The starting design was an 84-residue helical minibinder modelled against a MobA/VirD2-like nuclease domain-containing protein from Bacteroidales.

Target sequence: MIGKIKKGSGFKGCVNYVLGKEQAALLHADGVLTESRGDIIRSFCMQTGMNPDLKKPVGHIALSYSPVDTPKLTDEKMIQLAQEYMREMKITDRQYIIVRHQDREHPHVHIVFNRIDNNGKTISDRNDMYRNEQVCKKLKAKHGLYFAGGKEQVKQHRLKEPDKSKYEI

Starting design: MTLIEGYRLIMRAAREAFPGQPDQLREFDITLLRVFASHQDLANVEAMKAAMTAQERRDLRALIERANRQGGRRFPELERTFLR

Predicted complex (target, then binder):
Amino acid sequence: MIGKIKKGSGFKGCVNYVLGKEQAALLHADGVLTESRGDIIRSFCMQTGMNPDLKKPVGHIALSYSPVDTPKLTDEKMIQLAQEYMREMKITDRQYIIVRHQDREHPHVHIVFNRIDNNGKTISDRNDMYRNEQVCKKLKAKHGLYFAGGKEQVKQHRLKEPDKSKYEI
Amino acid sequence: MTLIEGYRLIMRAAREAFPGQPDQLREFDITLLRVFASHQDLANVEAMKAAMTAQERRDLRALIERANRQGGRRFPELERTFLR
């Protein structure tokens, strides 16, 4: 389980990207009209007006999983994991959608949420990259998900001796 | 008044009417979105009022009356702005 966080300025572009994939499946929605993609976009845009000073009201999180976990990852389970992720990240009282993509070997969902919550308050992004790593770790342990070997690979020596100045990432 | 400004004005009144009641505020918001979001491409509230269906006008009236009855104060500007 790996989370990637982006923030953006326009819901139209984000929603069209996430729902425009041929195999995209809308798994869940809250606080938005769902009759059409246009209704979803309009719902997000209208609530954004409750706090016009926020430059990047779009929250976009991709949650990716190991192919090893595929047998466990029903639509219900992926909804549950996304909702627990949002709760642990303190992303609460907000409009959101959860969209599953099946265009890659790694199972993944997209969460699109409004950083302006139902009370017109901003959902903070303070230290969200660090919090994301801790939450993903916690959820992997809680749900028995596959731990990627990346940390163990670092401890077990790399295949190539590191030139740190050349591979600083 | 733009539609976004009109939406914000009504939602401010709803927040005052339903303090600490997140489920009621959420339900109010989704009903308001049904009226406003379908007209979002219109320039202003006056254009929306002219284009609203009879059902949308009834729904908007019910929302405004609900906010006025539930709140510790009335919001006469909502009736003036949206229902006249």
């Amino acid at each position: 389980m790996i989370g990637k966080i982006k923030k953006g300025s326009g819901f139209k572009g984000c929603v069209n990207y996430v729902l425009g994939k041929e195999q995209a499946a809308l798994l869940h929605a809250d606080g938005v009209l769902t009759e059409s993609r246009g209704d979803i976009i309009r719902s997000f845009c209208m609530q954004t007006g409750m706090n016009p000073d926020l430059k990047k009201p779009v929250g976009h999180i991709a949650l990716s999983y190991s192919p090893v976990d595929t047998p466990k990852l029903t639509d219900e389970k992926m909804i549950q994991l996304a909702q627990e992720y949002m709760r642990e990240m303190k992303i609460t009282d907000r409009q959101y959608i959860i969209v599953r993509h099946q265009d890659r070997e790694h199972p993944h969902v997209h969460i699109v949420f409004n950083r302006i919550d139902n009370n017109g308050k901003t959902i903070s992004d303070r230290n969200d990259m660090y919090r994301n790593e801790q939450v993903c770790k916690k959820l992997k342990a809680k749900h028995g998900l596959y731990f990627a070997g990346g940390k163990e690979q670092v401890k077990q020596h790399r295949l190539k001796e590191p030139d740190k100045s050349k591979y600083e990432i | 008044m733009t539609l976004i400004e009109g939406y914000r004005l009504i939602m401010r009144a709803a927040r005052e009417a339903f303090p600490g009641q997140p489920d009621q505020l959420r339900e109010f918001d989704i009903t308001l979105l049904r009226v406003f979001a379908s007209h979002q491409d219109l320039a202003n509230v006056e254009a929306m009022k002219a284009a609203m269906t009879a059902q949308e006008r009834r729904d908007l009236r019910a929302l405004i009356e609900r906010a006025n009855r539930q709140g510790g104060r009335r919001f006469p500007e909502l009736e003036r702005t949206f229902l006249r």

The binder's first two helices lay across a target helix and its neighbouring loops. From helix 1, I4 rested on target G49, Y7 on M46, Q47 and M50, R8 on M50, and R15 on N119. From helix 2, R26 formed a salt bridge with target D30, I30 covered G31 and V32, and R34 lay against target L33. The binder's own L33 met target L33, S43 and M46, while binder F36, A37 and Q40 gathered around target R42 and M46.

All structures and binding effects described here were computed, and would need to be confirmed by experiment.

## Step 1: I4R

I4R gave a predicted gain over the starting design and became the current lead. The arginine kept the isoleucine's contact with target G49 and added a hydrogen bond to T48, plausibly because its longer, polar side chain could reach further. Binder R8 also picked up G49, and R15 formed a hydrogen bond to the target N119 backbone, so the benefit may have been distributed.

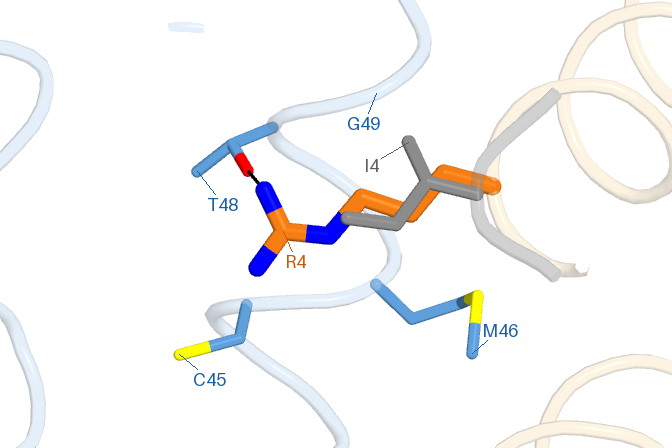
I4R, with the old side chain in gray, the new one in orange, and target C45, M46, T48 and G49 in blue. These views use one predicted model apiece and draw its polar contacts as dashes; only those that persist from model to model count as bonds in the text.

## Step 2: R26K/D29A/L33Y

R26K/D29A/L33Y caused a large predicted loss, and the variant could not be placed reliably. In the lead, R26 had paired with target D30, D29 had grazed Q47 and N118, and binder L33 had nestled against target L33, S43 and M46. A crowded tyrosine or a weaker salt bridge could have been responsible, but the effects were not separable.

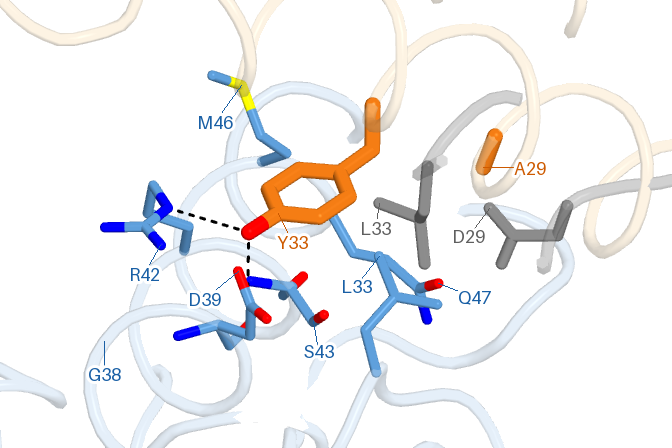
L33Y and D29A, shown with target L33, R42, S43, M46 and Q47.

## Step 3: Y7S

A large predicted loss followed Y7S. The tyrosine had spanned target M46, Q47 and M50, whereas the serine variant had no dependable binding mode. Methionines pack well against aromatic rings, and serine was probably too small and polar to cover this surface.

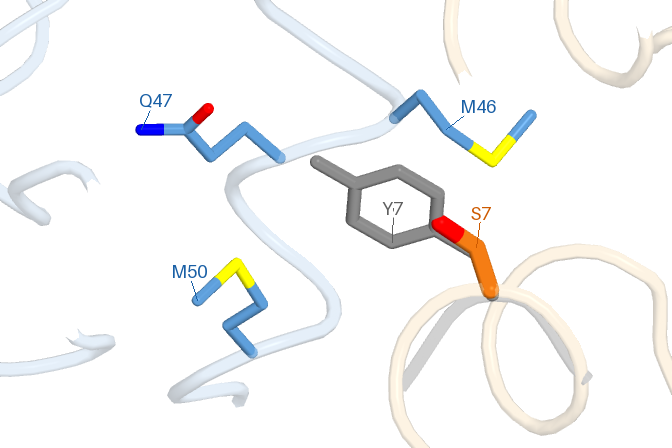
Y7S laid onto the lead's pose, beside target M46, Q47 and M50.

## Step 4: R15V/L25Y/F36L

Together, R15V/L25Y/F36L produced a large predicted loss and left the binder's position uncertain. R15 had hydrogen-bonded to target N119, L25 had brushed N118 and N119, and F36 had leaned on M46. Two separate patches changed at once, so no single mutation could be blamed.

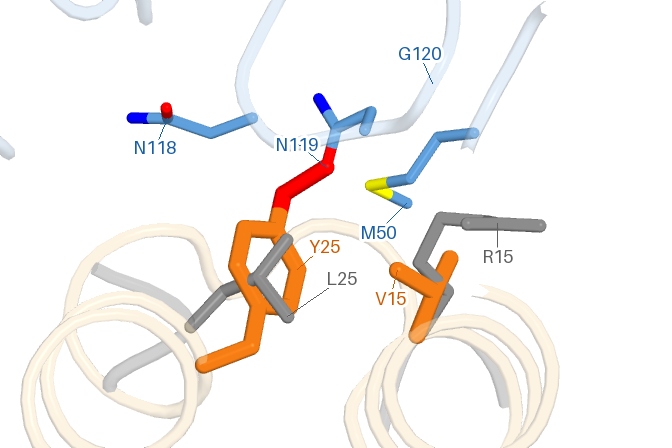
R15V and L25Y near target M50, N118, N119 and G120.

## Step 5: R15T

R15T resulted in a predicted loss. Arginine had both packed against target N119 and bonded to its backbone; threonine made no lasting contact, and the binder adopted a different pose. A short, polar side chain apparently offered too little to hold this loop.

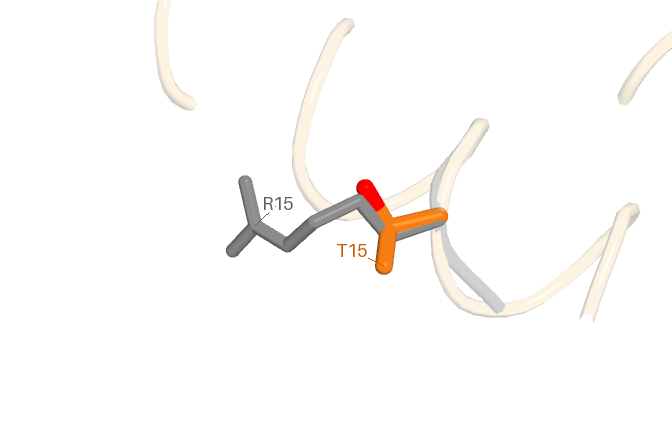
R15T, with the previous binder laid onto the new pose and no target residue close enough to draw.

## Step 6: R34W

With R34W, the predicted loss was large. The arginine had lain against target L33, and no reliable complex was obtained with tryptophan. The flexible hydrocarbon stem of arginine may have fitted this loop in a way that a broad, rigid ring could not.

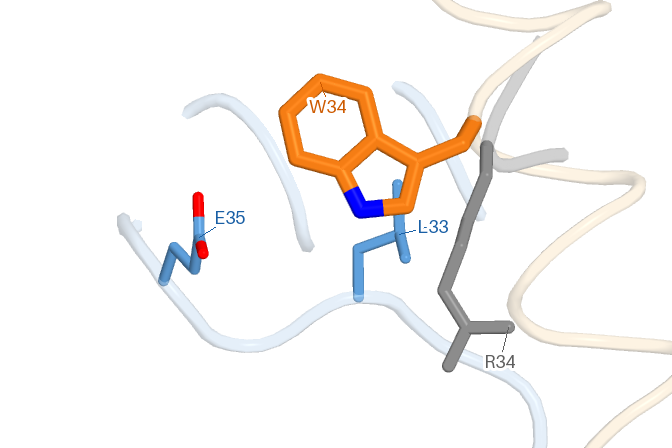
R34W beside target L33 and E35.

## Step 7: R15I

R15I brought a large predicted gain and joined I4R in the current lead. Isoleucine still packed against target N119, although the backbone hydrogen bond disappeared, as did the contact between binder R8 and target G49. That bond was evidently dispensable. The contrast with threonine, which is also branched but smaller and polar, suggested that the site favored a compact side chain with ample nonpolar surface. Valine had been tested only alongside other mutations.

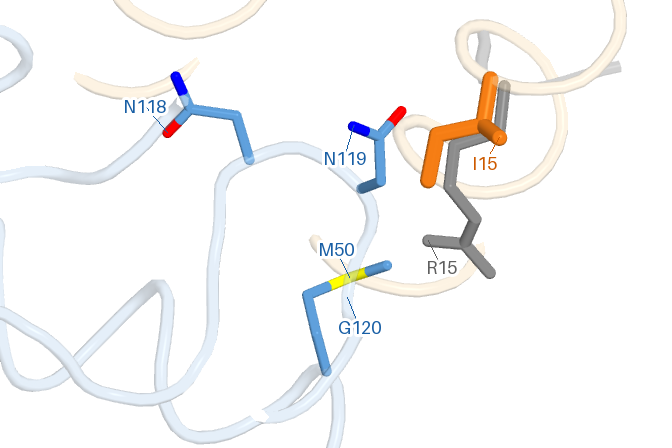
R15I with target M50, N118, N119 and G120.

## Step 8: L33H

L33H led to a large predicted loss. Binder L33 had sat against target S43 and M46 in the current lead, and the histidine variant found no well-defined position. Burying a polar ring there was probably costly, in keeping with the earlier combination containing L33Y.

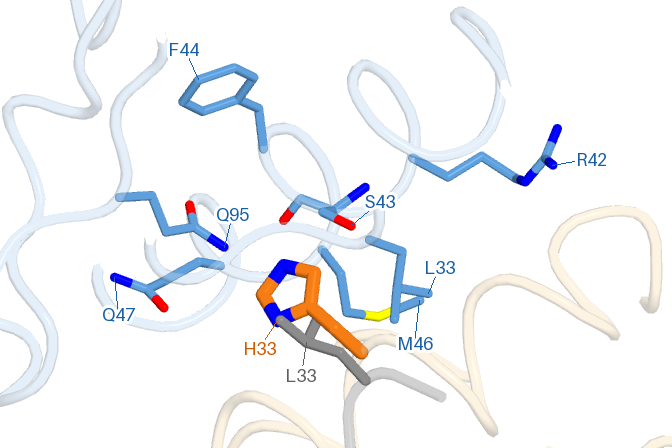
L33H laid onto the lead's pose, among target L33, R42, S43, M46 and Q47.

## Step 9: R8M

The mutation R8M incurred a large predicted loss. Arginine had rested on target M50, but with methionine the binding mode became uncertain. Since methionine is also long and flexible, the result hinted that arginine's charged end mattered, although its contacts did not show how.

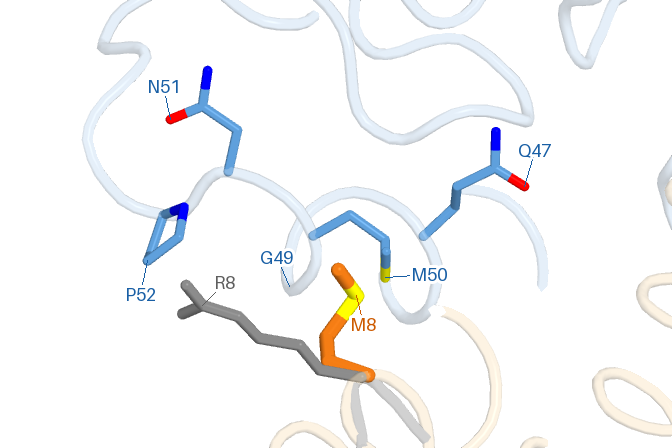
R8M superposed on the lead's pose, near target G49, M50, N51 and P52.

## Step 10: R8Y

R8Y likewise gave a large predicted loss. An aromatic ring might in principle have replaced arginine against target M50, yet no convincing complex emerged. With both a flexible and an aromatic neutral residue disfavored, position 8 seemed to need more than packing alone.

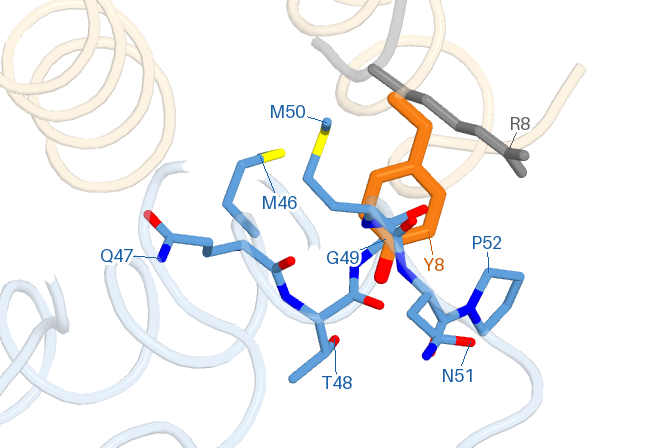
R8Y superposed on the lead's pose, along target residues M46 to P52.

## Step 11: R26Y/R34F/S38D

A large predicted loss accompanied R26Y/R34F/S38D, for which no trustworthy pose was found. Tyrosine could not reproduce the salt bridge from R26 to target D30, and phenylalanine replaced the arginine lying on target L33. Binder S38 had made no persistent contact. All three mutations also made the binder more negative, and their individual contributions remained unresolved.

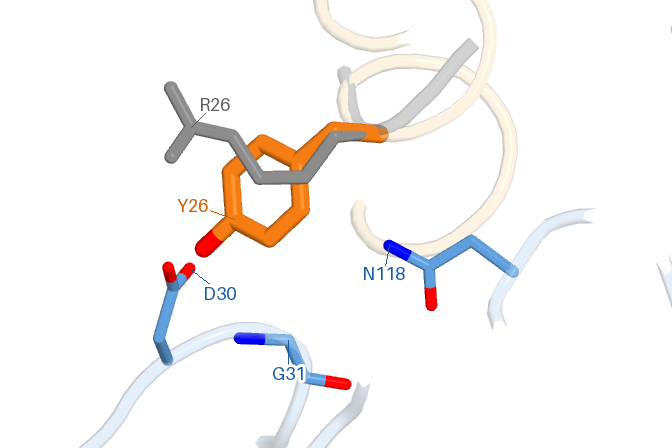
R26Y laid onto the lead's pose, with target D30, G31 and N118.

## Step 12: R26E

On its own, R26E caused a large predicted loss. It replaced the positive partner of target D30 with another carboxylate, and the binder no longer settled in a defined position. The likeliest explanation was that an attraction had become a repulsion.

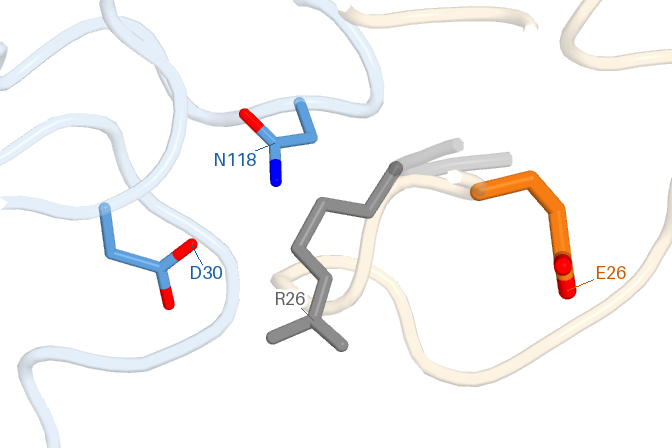
R26E laid onto the lead's pose, near target D30 and N118.

## Step 13: Y7L

For Y7L, the outcome was a large predicted loss. In the current lead, Y7 covered target M46, Q47 and M50 and also hydrogen-bonded to Q47; the leucine variant could not be positioned with confidence. Taken with Y7S, this suggested that neither a small hydroxyl-bearing residue nor an aliphatic one could stand in for tyrosine's reach and flat surface.

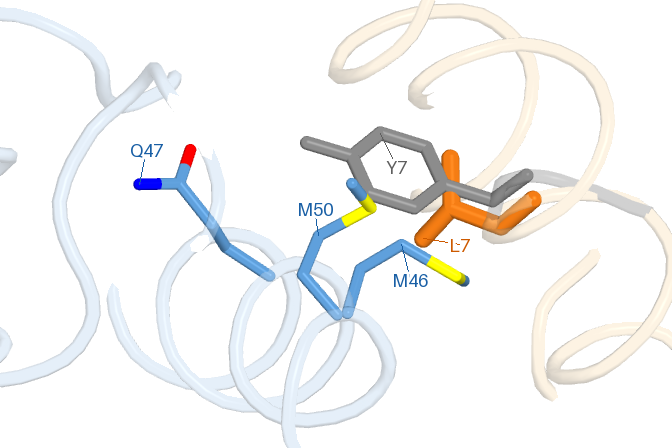
Y7L superposed on the lead's pose, beside target M46, Q47 and M50.

## Step 14: R12L

R12L yielded a predicted gain and was carried forward with I4R and R15I. Where arginine had only skimmed target M50, leucine packed against it. The closer nonpolar contact may have helped, as may the removal of a positive charge from an arginine-rich helix.

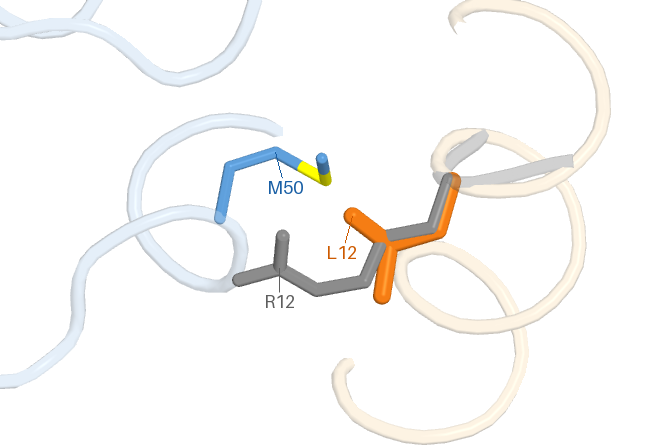
R12L next to target M50.

## Step 15: R66L

R66L produced a large predicted loss and an ill-defined complex. R66, on binder helix 4, had no stable contact with the target, so the interface did not explain the result. An effect on the binder's own fold was possible.

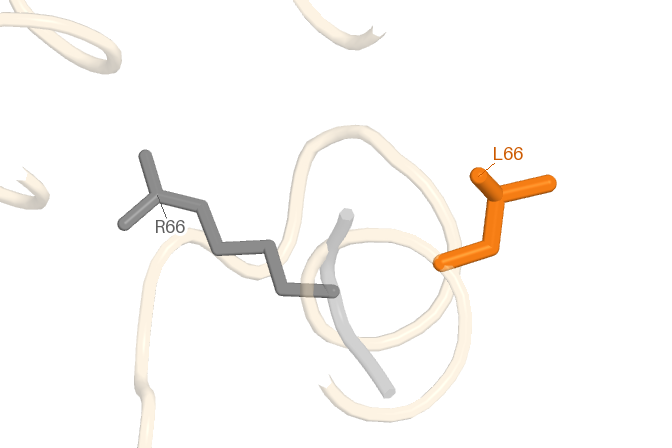
R66L laid onto the lead's pose, with no target residue near enough to draw.

## Step 16: R34E

The charge reversal R34E gave a large predicted loss. Glutamate did not maintain the contact with target L33, the binder shifted, and its Y7 lost the hydrogen bond to target Q47. Repulsion from nearby target E35 may have contributed. Because neutral tryptophan had also fared poorly, arginine's particular combination of shape and charge appeared to be preferred.

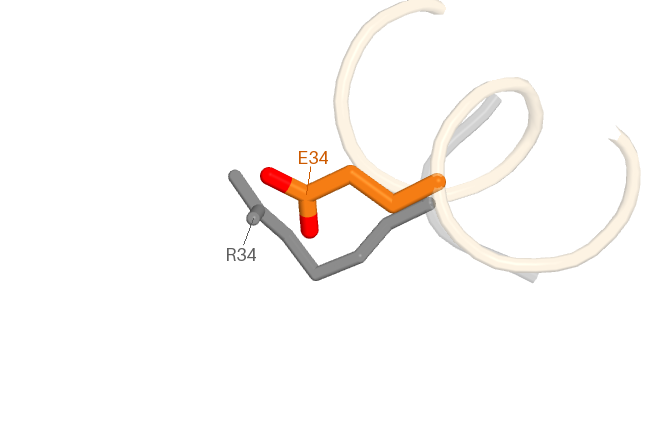
R34E, with the previous binder laid onto the new pose and no target residue within drawing range.

## Step 17: R4I/F36M/G71A

R4I/F36M/G71A delivered a predicted gain, and all three mutations entered the current lead. Position 4 returned to isoleucine, trading the hydrogen bond to target T48 for packing on G49. M36 touched target M46 more lightly than phenylalanine had, and position 71 remained out of contact. Elsewhere, binder Q40 gained a hydrogen bond to the target R42 backbone. Since I4R alone had been favorable, the reversion was not necessarily helpful, and the gain could be assigned only to the set.

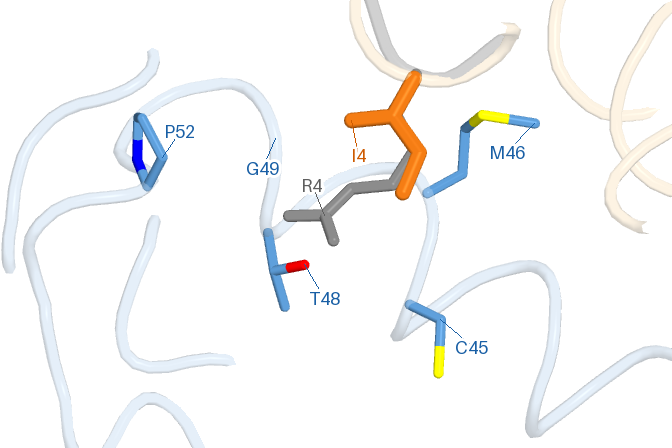
R4I with target C45, M46, T48, G49 and P52.

## Step 18: L3V/L12E/T31G

A predicted gain came with L3V/L12E/T31G, and the set was retained. V3 grazed target M46 as leucine had, E12 kept only a marginal contact with M50, and position 31 engaged the target neither before nor after. Binder Y7 lost its hydrogen bond to Q47, and I30 lost a contact with target L33. These changes did not account for the gain, but they indicated that close packing at position 12 was not essential.

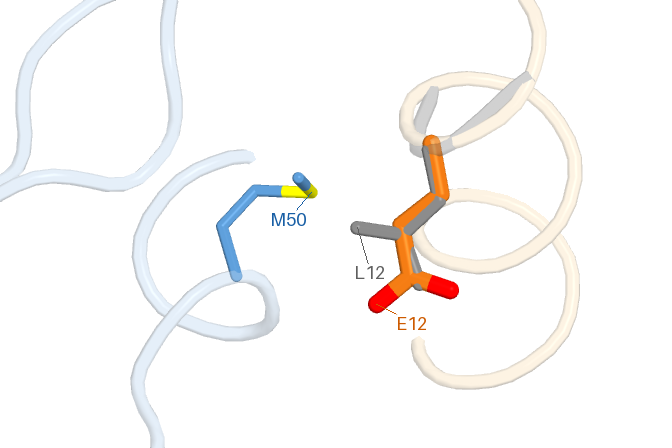
L12E next to target M50.

## The final design

The lead after step 18 ranked best overall, with a large predicted gain over the start. It differed from that design by L3V/R12E/R15I/T31G/F36M/G71A, and its interface was modelled with confidence.

Final design: MTVIEGYRLIMEAAIEAFPGQPDQLREFDIGLLRVMASHQDLANVEAMKAAMTAQERRDLRALIERANRQAGRRFPELERTFLR

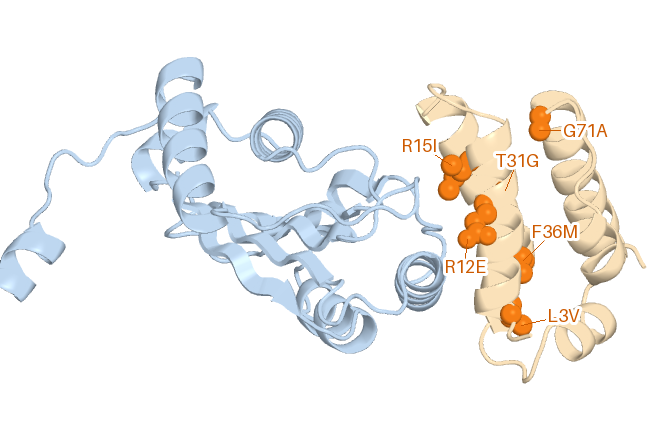
The whole final complex, with the target in pale blue, the binder in pale orange and side chains that differ from the start as orange spheres.

The predictions favored a binder that covered the target's M46 and M50 and held the flanking loops. At the centre, they preferred tyrosine at binder position 7, arginine at 8 and leucine at 33, supported in the final model by I4 on target M46, M11 on M50, and Q40 hydrogen-bonded to the R42 backbone. At the target's N118 and N119 loop, nonpolar isoleucine at position 15 gave the clearest single predicted gain, and L25 packed alongside. Along target D30 to L33, the favored arrangement was a salt-bridging arginine at 26, isoleucine at 30 and arginine at 34.

Binder positions 4 and 12 accepted both charged and nonpolar residues in the backgrounds tested. The predictions disfavored replacing the ring at 7, putting methionine or tyrosine at 8, a short polar residue at 15, a polar ring at 33, a bulky ring at 34, or an acid at 26 or 34. They also favored keeping R66 over leucine, even though it lay away from the interface.